Nanobody substitutions against Mediator subunit 9

The target is Mediator of RNA polymerase II transcription subunit 9 from Steinernema carpocapsae: MNQDLTNCDRQLEQIRSSVLALLQAFEKGTGAEVKIRLRNVDAVFTEIRKRGAQMKDLENSEEHQHEKIESLKRRIEKKDAFLDLLNKS

The starting nanobody, numbered sequentially along its chain, is: QVQLVETGGGLVQAGGSLRLSCAASGSTFNIVEMGWFRQAPGKEREFVATIRLSDGKTYYADSVKGRFTISRDNGKNMVYLQMHSLKPEDTAIYYCAALDIYGLSSNSPFDYWGQGTQVTVSS

Folding the sequences together gives this model.
């Protein structure tokens, strides 16, 4: 099982667990307990969205870096060829 | 696994001030919320304050609003509770707690807990 699938399963389980705890607090808890549980659900969702956005940005950055590396390789090849001509002269 | 260690507790006269510190160590990358709870002898554990590590937003129990301030350093491994205008009713063991994004505990609002630090406010 790859890392992304395992993380998705963990995220889904945490969401389920935090929502169940919130529902239990509505049923049997105090008002303060409800507020804390609601704040916890919000914190988990917010961080999951943030990490999802960061992963997408990282994937885009890897493609850009690869293109940049290939461009630099071509520049190096051209400079090496020019230097070879200078040495033969 | 995360370890939480509280420091800064002690004996103080009513009206005085204390600053509690909580150091988090271990696998802290997944910690999204940290806070303080307290427990006086013979009473249930009571919420005090929390802070969201991503944006610094705080939430306080009504009994401490205006007297206590929760904060964190920019490194995100330290959380503080600044206590002012202390009352004998604030006497308790103060616990640091942390919420893991992947925590599965439903019996407690937070996943990791420190050993606690004693705060005693004399009249």
């Amino acid at each position: 099982m790859n890392q992304d699938l395992t993380n998705c399963d963990r995220q889904l389980e945490q969401i389920r667990s935090s929502v169940l705890a919130l529902l239990q607090a509505f049923e049997k808890g105090t008002g303060a307990e409800v507020k804390i549980r609601l704040r916890n659900v919000d914190a988990v969702f917010t961080e999951i969205r943030k990490r999802g956005a960061q992963m997408k940005d990282l994937e885009n950055s890897e493609e850009h870096q690869h293109e940049k590396i290939e461009s630099l390789k071509r520049r190096i090849e051209k400079k090496d060829a020019f230097l070879d001509l200078l040495n033969k002269s | 696994q995360v370890q939480l260690v509280e420091t800064g507790g002690g004996l103080v006269q009513a009206g005085g001030s204390l600053r509690l510190s909580c150091a988090a160590s271990g696998s802290t990358f997944n910690i999204v919320e940290m806070g303080w709870f307290r427990q006086a002898p013979g009473k249930e554990r009571e919420f005090v304050a929390t802070i969201r590590l991503s944006d610094g937003k705080t939430y306080y129990a009504d009994s401490v609003k205006g007297r206590f301030t929760i904060s964190r350093d920019n490194g995100k491994n330290m959380v503080y509770l600044q206590m002012h205008s202390l009352k004998p009713e604030d006497t308790a063991i103060y616990y640091c707690a942390a919420l893991d994004i992947y925590g599965l505990s439903s019996n407690s609002p937070f996943d990791y807990w420190g050993q606690g630090t004693q705060v005693t406010v004399s009249s």

All structures and outcomes here come from computer predictions of the interface, and none is measured.

What does asparagine in place of Tyr102 do in the nanobody's CDR3 loop? Predicted binding is about the same, and the starting design remains the baseline. Tyrosine rests against target Arg10, while the smaller asparagine only grazes Arg10, Gln11 and Gln14, so the ring seems dispensable here.

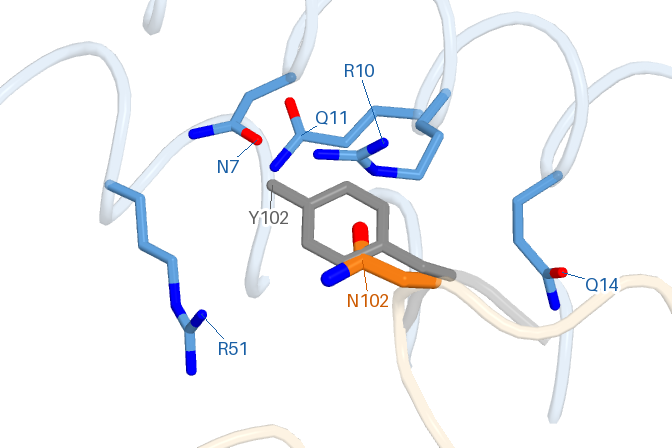
Asparagine in place of Tyr102 near target Arg10, Gln11 and Gln14, with the old side chain gray, the new one orange and target residues blue. In every panel, a dashed line is a polar contact in that particular model; only those that persist from model to model count as bonds in the text.

How does glutamine in place of Glu33 fare in CDR1? This candidate is expected to be a stronger binder and becomes the baseline. Glutamate forms a salt bridge with target Arg39, whereas neutral glutamine hydrogen-bonds to target Asn40 and touches Ala43. Binder Arg52 also stops crowding the like-charged Arg39, so the gain may come from both a new bond and less repulsion.

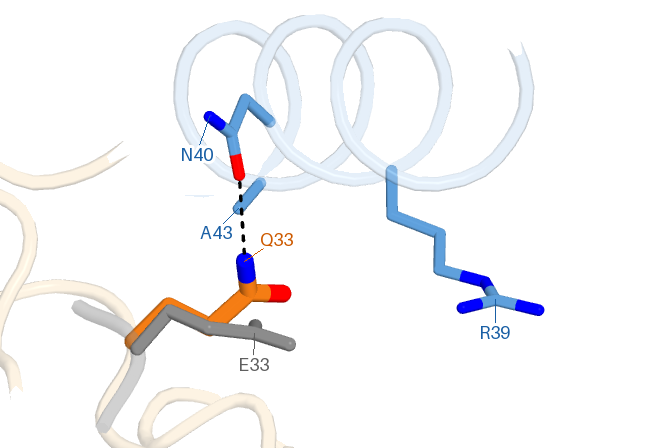
Glutamine in place of Glu33, with target Arg39, Asn40 and Ala43.

What about tyrosine in place of Phe110 in CDR3? The expected strength hardly moves, and the baseline stays. Either ring only brushes target Ile36 and Asn40, and the added hydroxyl finds no evident partner.

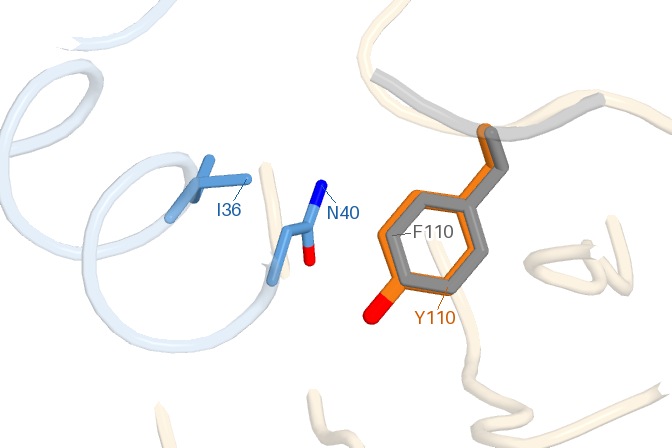
Tyrosine in place of Phe110, with target Ile36 and Asn40.

How does CDR3 respond to proline in place of Ser106? It is expected to be an equally strong binder, leaving the baseline as it is. Both residues hydrogen-bond to target Arg37 through the backbone, which probably makes the side chain less important.

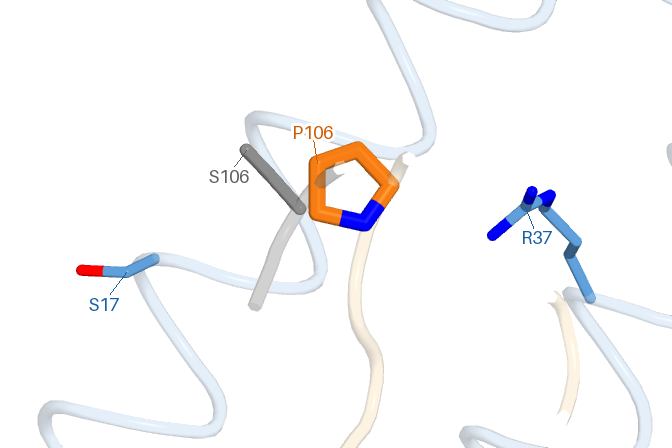
Proline in place of Ser106, with target Ser17 and Arg37.

Suppose a candidate has serine in place of Asn30, asparagine in place of Gln33 and threonine in place of Leu99? A far weaker binder is expected, and all three are dropped. In the baseline, Asn30 hydrogen-bonds to target Arg51, while Gln33 and Leu99 both meet target Asn40. Shorter side chains may fail to reach, but the candidate has no reliable modelled position, and none can be singled out.

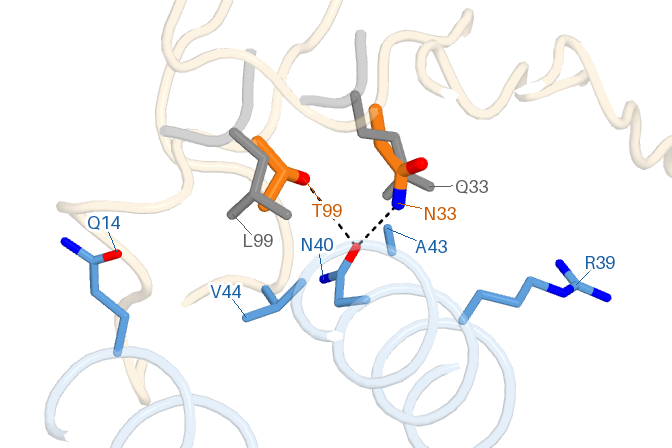
Asparagine in place of Gln33 and threonine in place of Leu99, near target Asn40, Ala43 and Val44.

What follows from histidine in place of Gln33 with tryptophan in place of Arg52? The pair is expected to make a weaker binder and is set aside. Arg52, in CDR2, forms a salt bridge with target Asp42 that tryptophan cannot supply, and histidine may fit poorly beside target Asn40. The binding geometry is too uncertain to confirm either explanation.

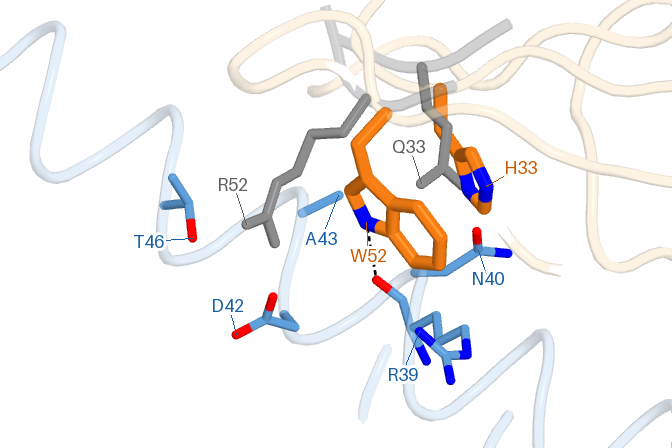
Tryptophan in place of Arg52 and histidine in place of Gln33, near target Asn40, Asp42 and Thr46.

What happens with threonine in place of Leu104 in CDR3? The prediction is essentially unchanged, so leucine stays. Contact with target Glu13 and a backbone hydrogen bond to Ser17 give way to a glancing touch on Gln14, suggesting that those contacts contribute little.

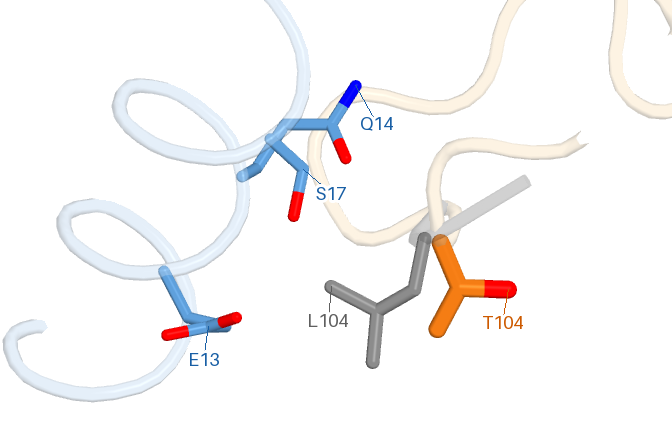
Threonine in place of Leu104, with target Glu13, Gln14 and Ser17.

And glutamate in place of Asn30 in CDR1? This is expected to be neither a stronger nor a weaker binder, and the baseline holds. A hydrogen bond to target Arg51 becomes a salt bridge, whose attraction may be offset by the cost of pulling charges away from water.

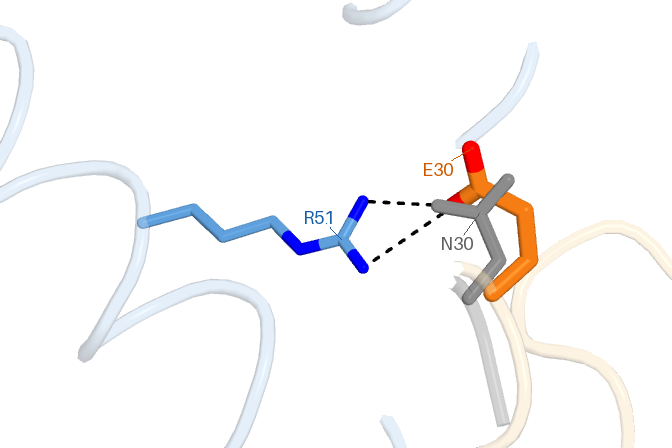
Glutamate in place of Asn30, with target Arg51.

What comes of aspartate in place of Phe110? The candidate is expected to be a much weaker binder and is discarded. It has no dependable placement on the target. Phenylalanine only skims target Ile36 and Asn40, yet tyrosine is tolerated, so a ring may support CDR3's shape in a way a small charged group cannot.

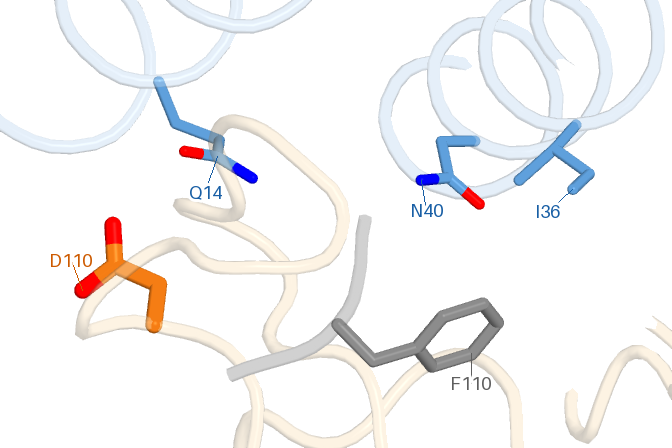
Aspartate in place of Phe110, laid onto the earlier design's pose, with target Gln14, Ile36 and Asn40.

What if aspartate in place of Tyr59 comes with glutamine in place of both Ser108 and Pro109? Expected binding stays level, and none is kept. Binder Asp59 gains a salt bridge with target Arg39, while position 108 loses its backbone hydrogen bond to target Arg37. Position 109 keeps its backbone bond to target Asn40, and the gains and losses may cancel.

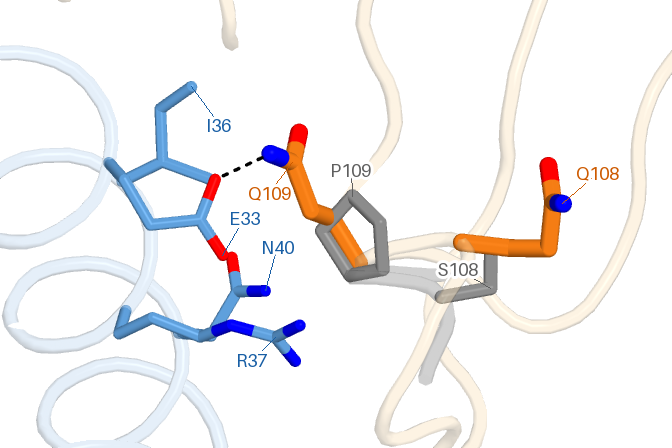
Glutamine in place of Ser108 and Pro109, near target Ile36, Arg37 and Asn40.

How about leucine in place of Ile101 in CDR3? A stronger binder is expected, and this becomes the baseline. Isoleucine leans on target Glu47, while leucine reaches Val44, Glu47, Ile48 and Arg51. The two are equal in size, so branching farther from the backbone probably suits this partly hydrophobic stretch of helix.

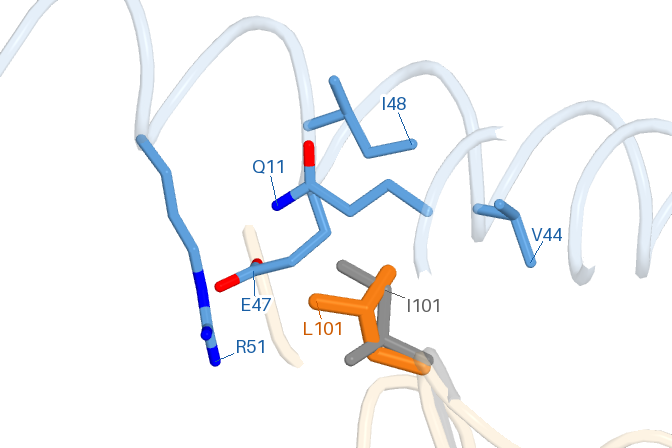
Leucine in place of Ile101, with target Val44, Glu47, Ile48 and Arg51.

What do isoleucine in place of Val32, arginine in place of Lys57 and serine in place of Asn107 do together? They are expected to give a stronger binder, and all three enter the baseline. Valine touches target Glu47, and the larger isoleucine also covers Ala43 and Val44. Position 57 still has no lasting contact, and 107 still only grazes target Arg37. Added hydrophobic contact is a plausible cause, though no substitution is isolated.

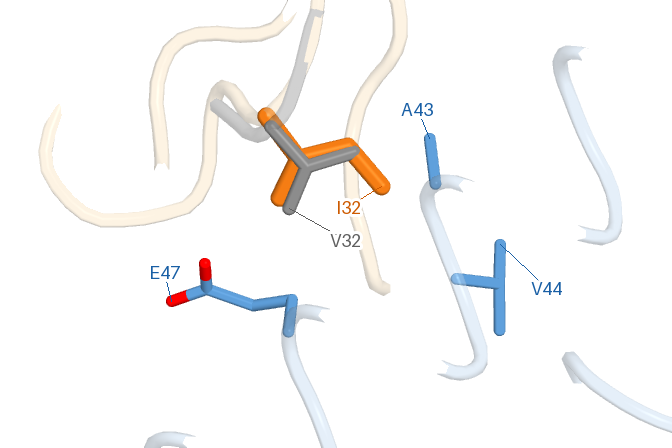
Isoleucine in place of Val32, with target Ala43, Val44 and Glu47.

Where does lysine in place of Arg57, with tryptophan in place of Ser108, lead? This candidate is expected to be a weaker binder, so the baseline stands. Neither residue at 57 engages the target steadily, while tryptophan loses serine's backbone hydrogen bond to target Arg37. Glutamine loses that bond too without a net penalty in its own candidate, so bulk or the accompanying lysine may matter.

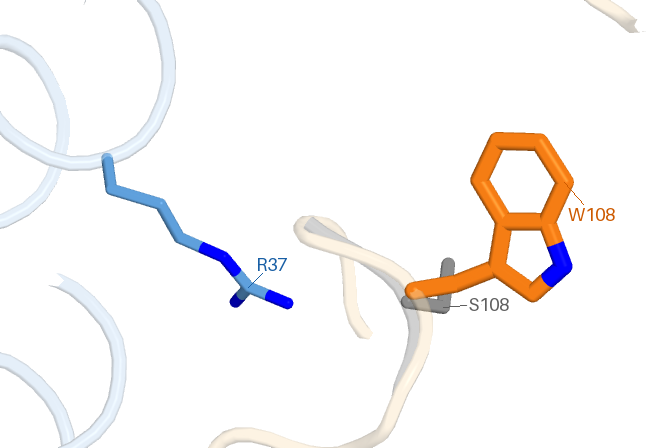
Tryptophan in place of Ser108, with target Arg37.

What is the effect of glutamate in place of Gln33 plus leucine in place of Gly103? The expectation is a far weaker binder, and the pair is dropped. Position 33 trades its hydrogen bond with target Asn40 for the salt bridge with Arg39, which again sits close to binder Arg52. Position 103 loses its backbone bond to target Gln14. The earlier comparison at 33 casts suspicion on glutamate, though both substitutions could contribute.

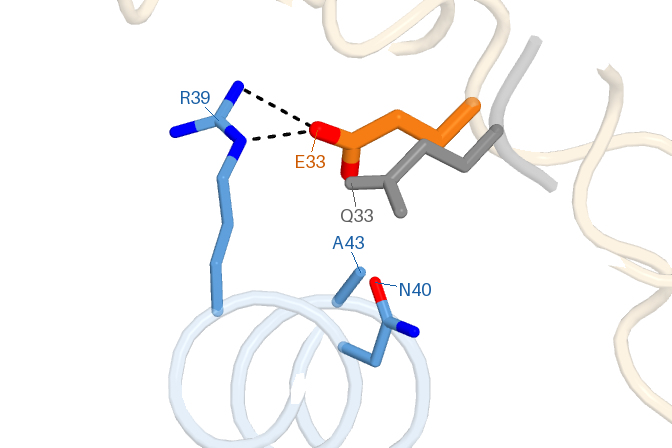
Glutamate in place of Gln33, with target Arg39, Asn40 and Ala43.

How do asparagine in place of Arg57 and isoleucine in place of Leu104 perform? They are expected to yield a weaker binder and are not kept. Asparagine adds hydrogen bonds to target Arg39, and isoleucine preserves the contact with target Glu13, although binder Arg52 leaves target Thr46. These contacts do not readily explain the result.

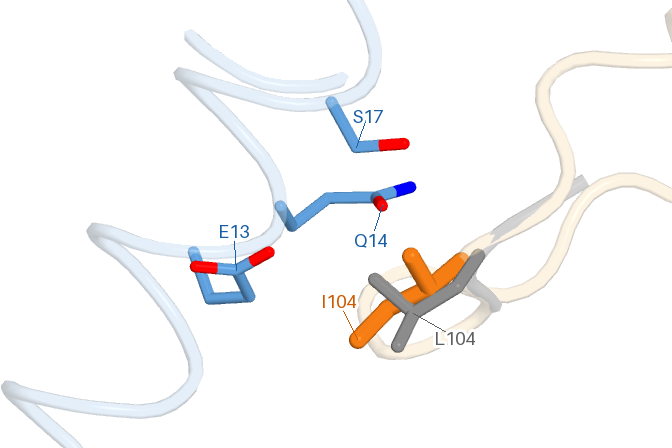
Isoleucine in place of Leu104, with target Glu13, Gln14 and Ser17.

What does serine in place of Leu53 do in CDR2? Predicted strength is much the same, and the baseline is retained. Neither side chain makes lasting contact with the target, which fits the lack of effect.

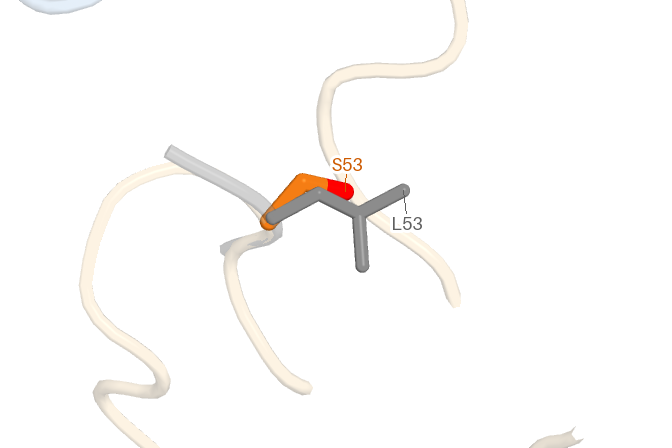
Serine in place of Leu53, with no target residue close enough to draw.

And when serine in place of Leu53 is combined with leucine in place of Gly103? This candidate is expected to be a stronger binder, and both join the baseline. Serine only brushes target Lys50, and position 103 gives up its bond to target Gln14. Nearby, binder Tyr102 gains a hydrogen bond to target Arg10, and binder Leu104 meets target Val44. Binder Leu101 shifts from target Glu47 and Arg51 toward Gln14. Since serine alone is neutral, Leu103 probably helps by reshaping CDR3, though the effect may depend on its companions.

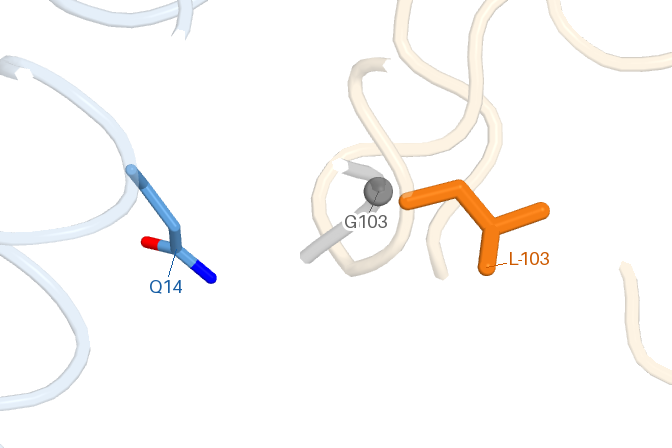
Leucine in place of Gly103, with target Gln14.

What about leucine in place of both Gln33 and Ser53? A weaker binder is expected, so the baseline remains. Leucine at 33 touches target Ala43 but cannot hydrogen-bond to Asn40, and position 53 loses its faint contact with target Lys50. CDR3 also loses hydrogen bonds to target Arg10 and Gln14 while gaining one to Gln11. The missing Asn40 bond is a likely contributor, but is not isolated.

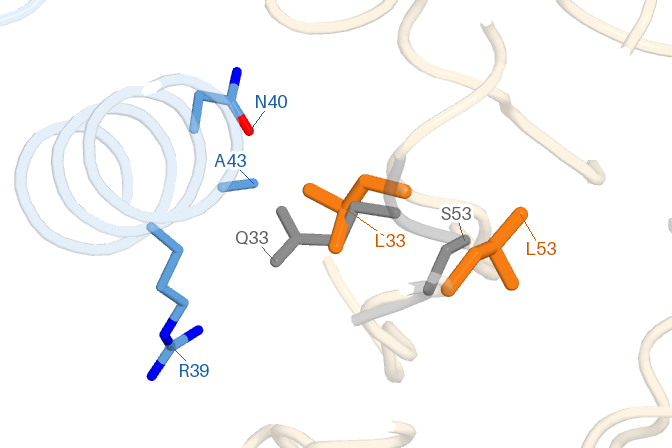
Leucine in place of Gln33 and Ser53, with target Arg39, Asn40 and Ala43.

The best design overall carries Ile32, Gln33, Ser53, Arg57, Leu101, Leu103 and Ser107. It is expected to be a far stronger binder than the start, with moderate confidence in the modelled interface.

Its sequence is: QVQLVETGGGLVQAGGSLRLSCAASGSTFNIIQMGWFRQAPGKEREFVATIRSSDGRTYYADSVKGRFTISRDNGKNMVYLQMHSLKPEDTAIYYCAALDLYLLSSSSPFDYWGQGTQVTVSS

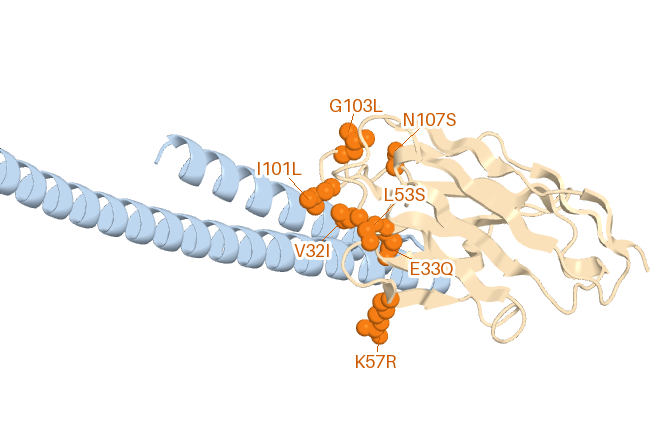
The final complex, with the target pale blue, the binder pale orange and side chains that differ from the start as orange spheres.

So what does this helical target want? The predictions favor neutral glutamine at binder position 33, hydrogen-bonding to target Asn40, and hydrophobic side chains at 32 and 101 around target Val44. They favor keeping binder Arg52 opposite target Asp42, a polar partner for target Arg51 at position 30, and an aromatic ring at 110. CDR3 holds target Gln14, Arg37 and Asn40 largely through backbone hydrogen bonds, so its shape appears to matter, with Leu103 favored alongside Ser53.

The predictions disfavor glutamate at 33 and aspartate at 110 and, less certainly, other replacements for Gln33 or tryptophan at 52 or 108. Added salt bridges to the target's arginines bring no predicted gain in these candidates.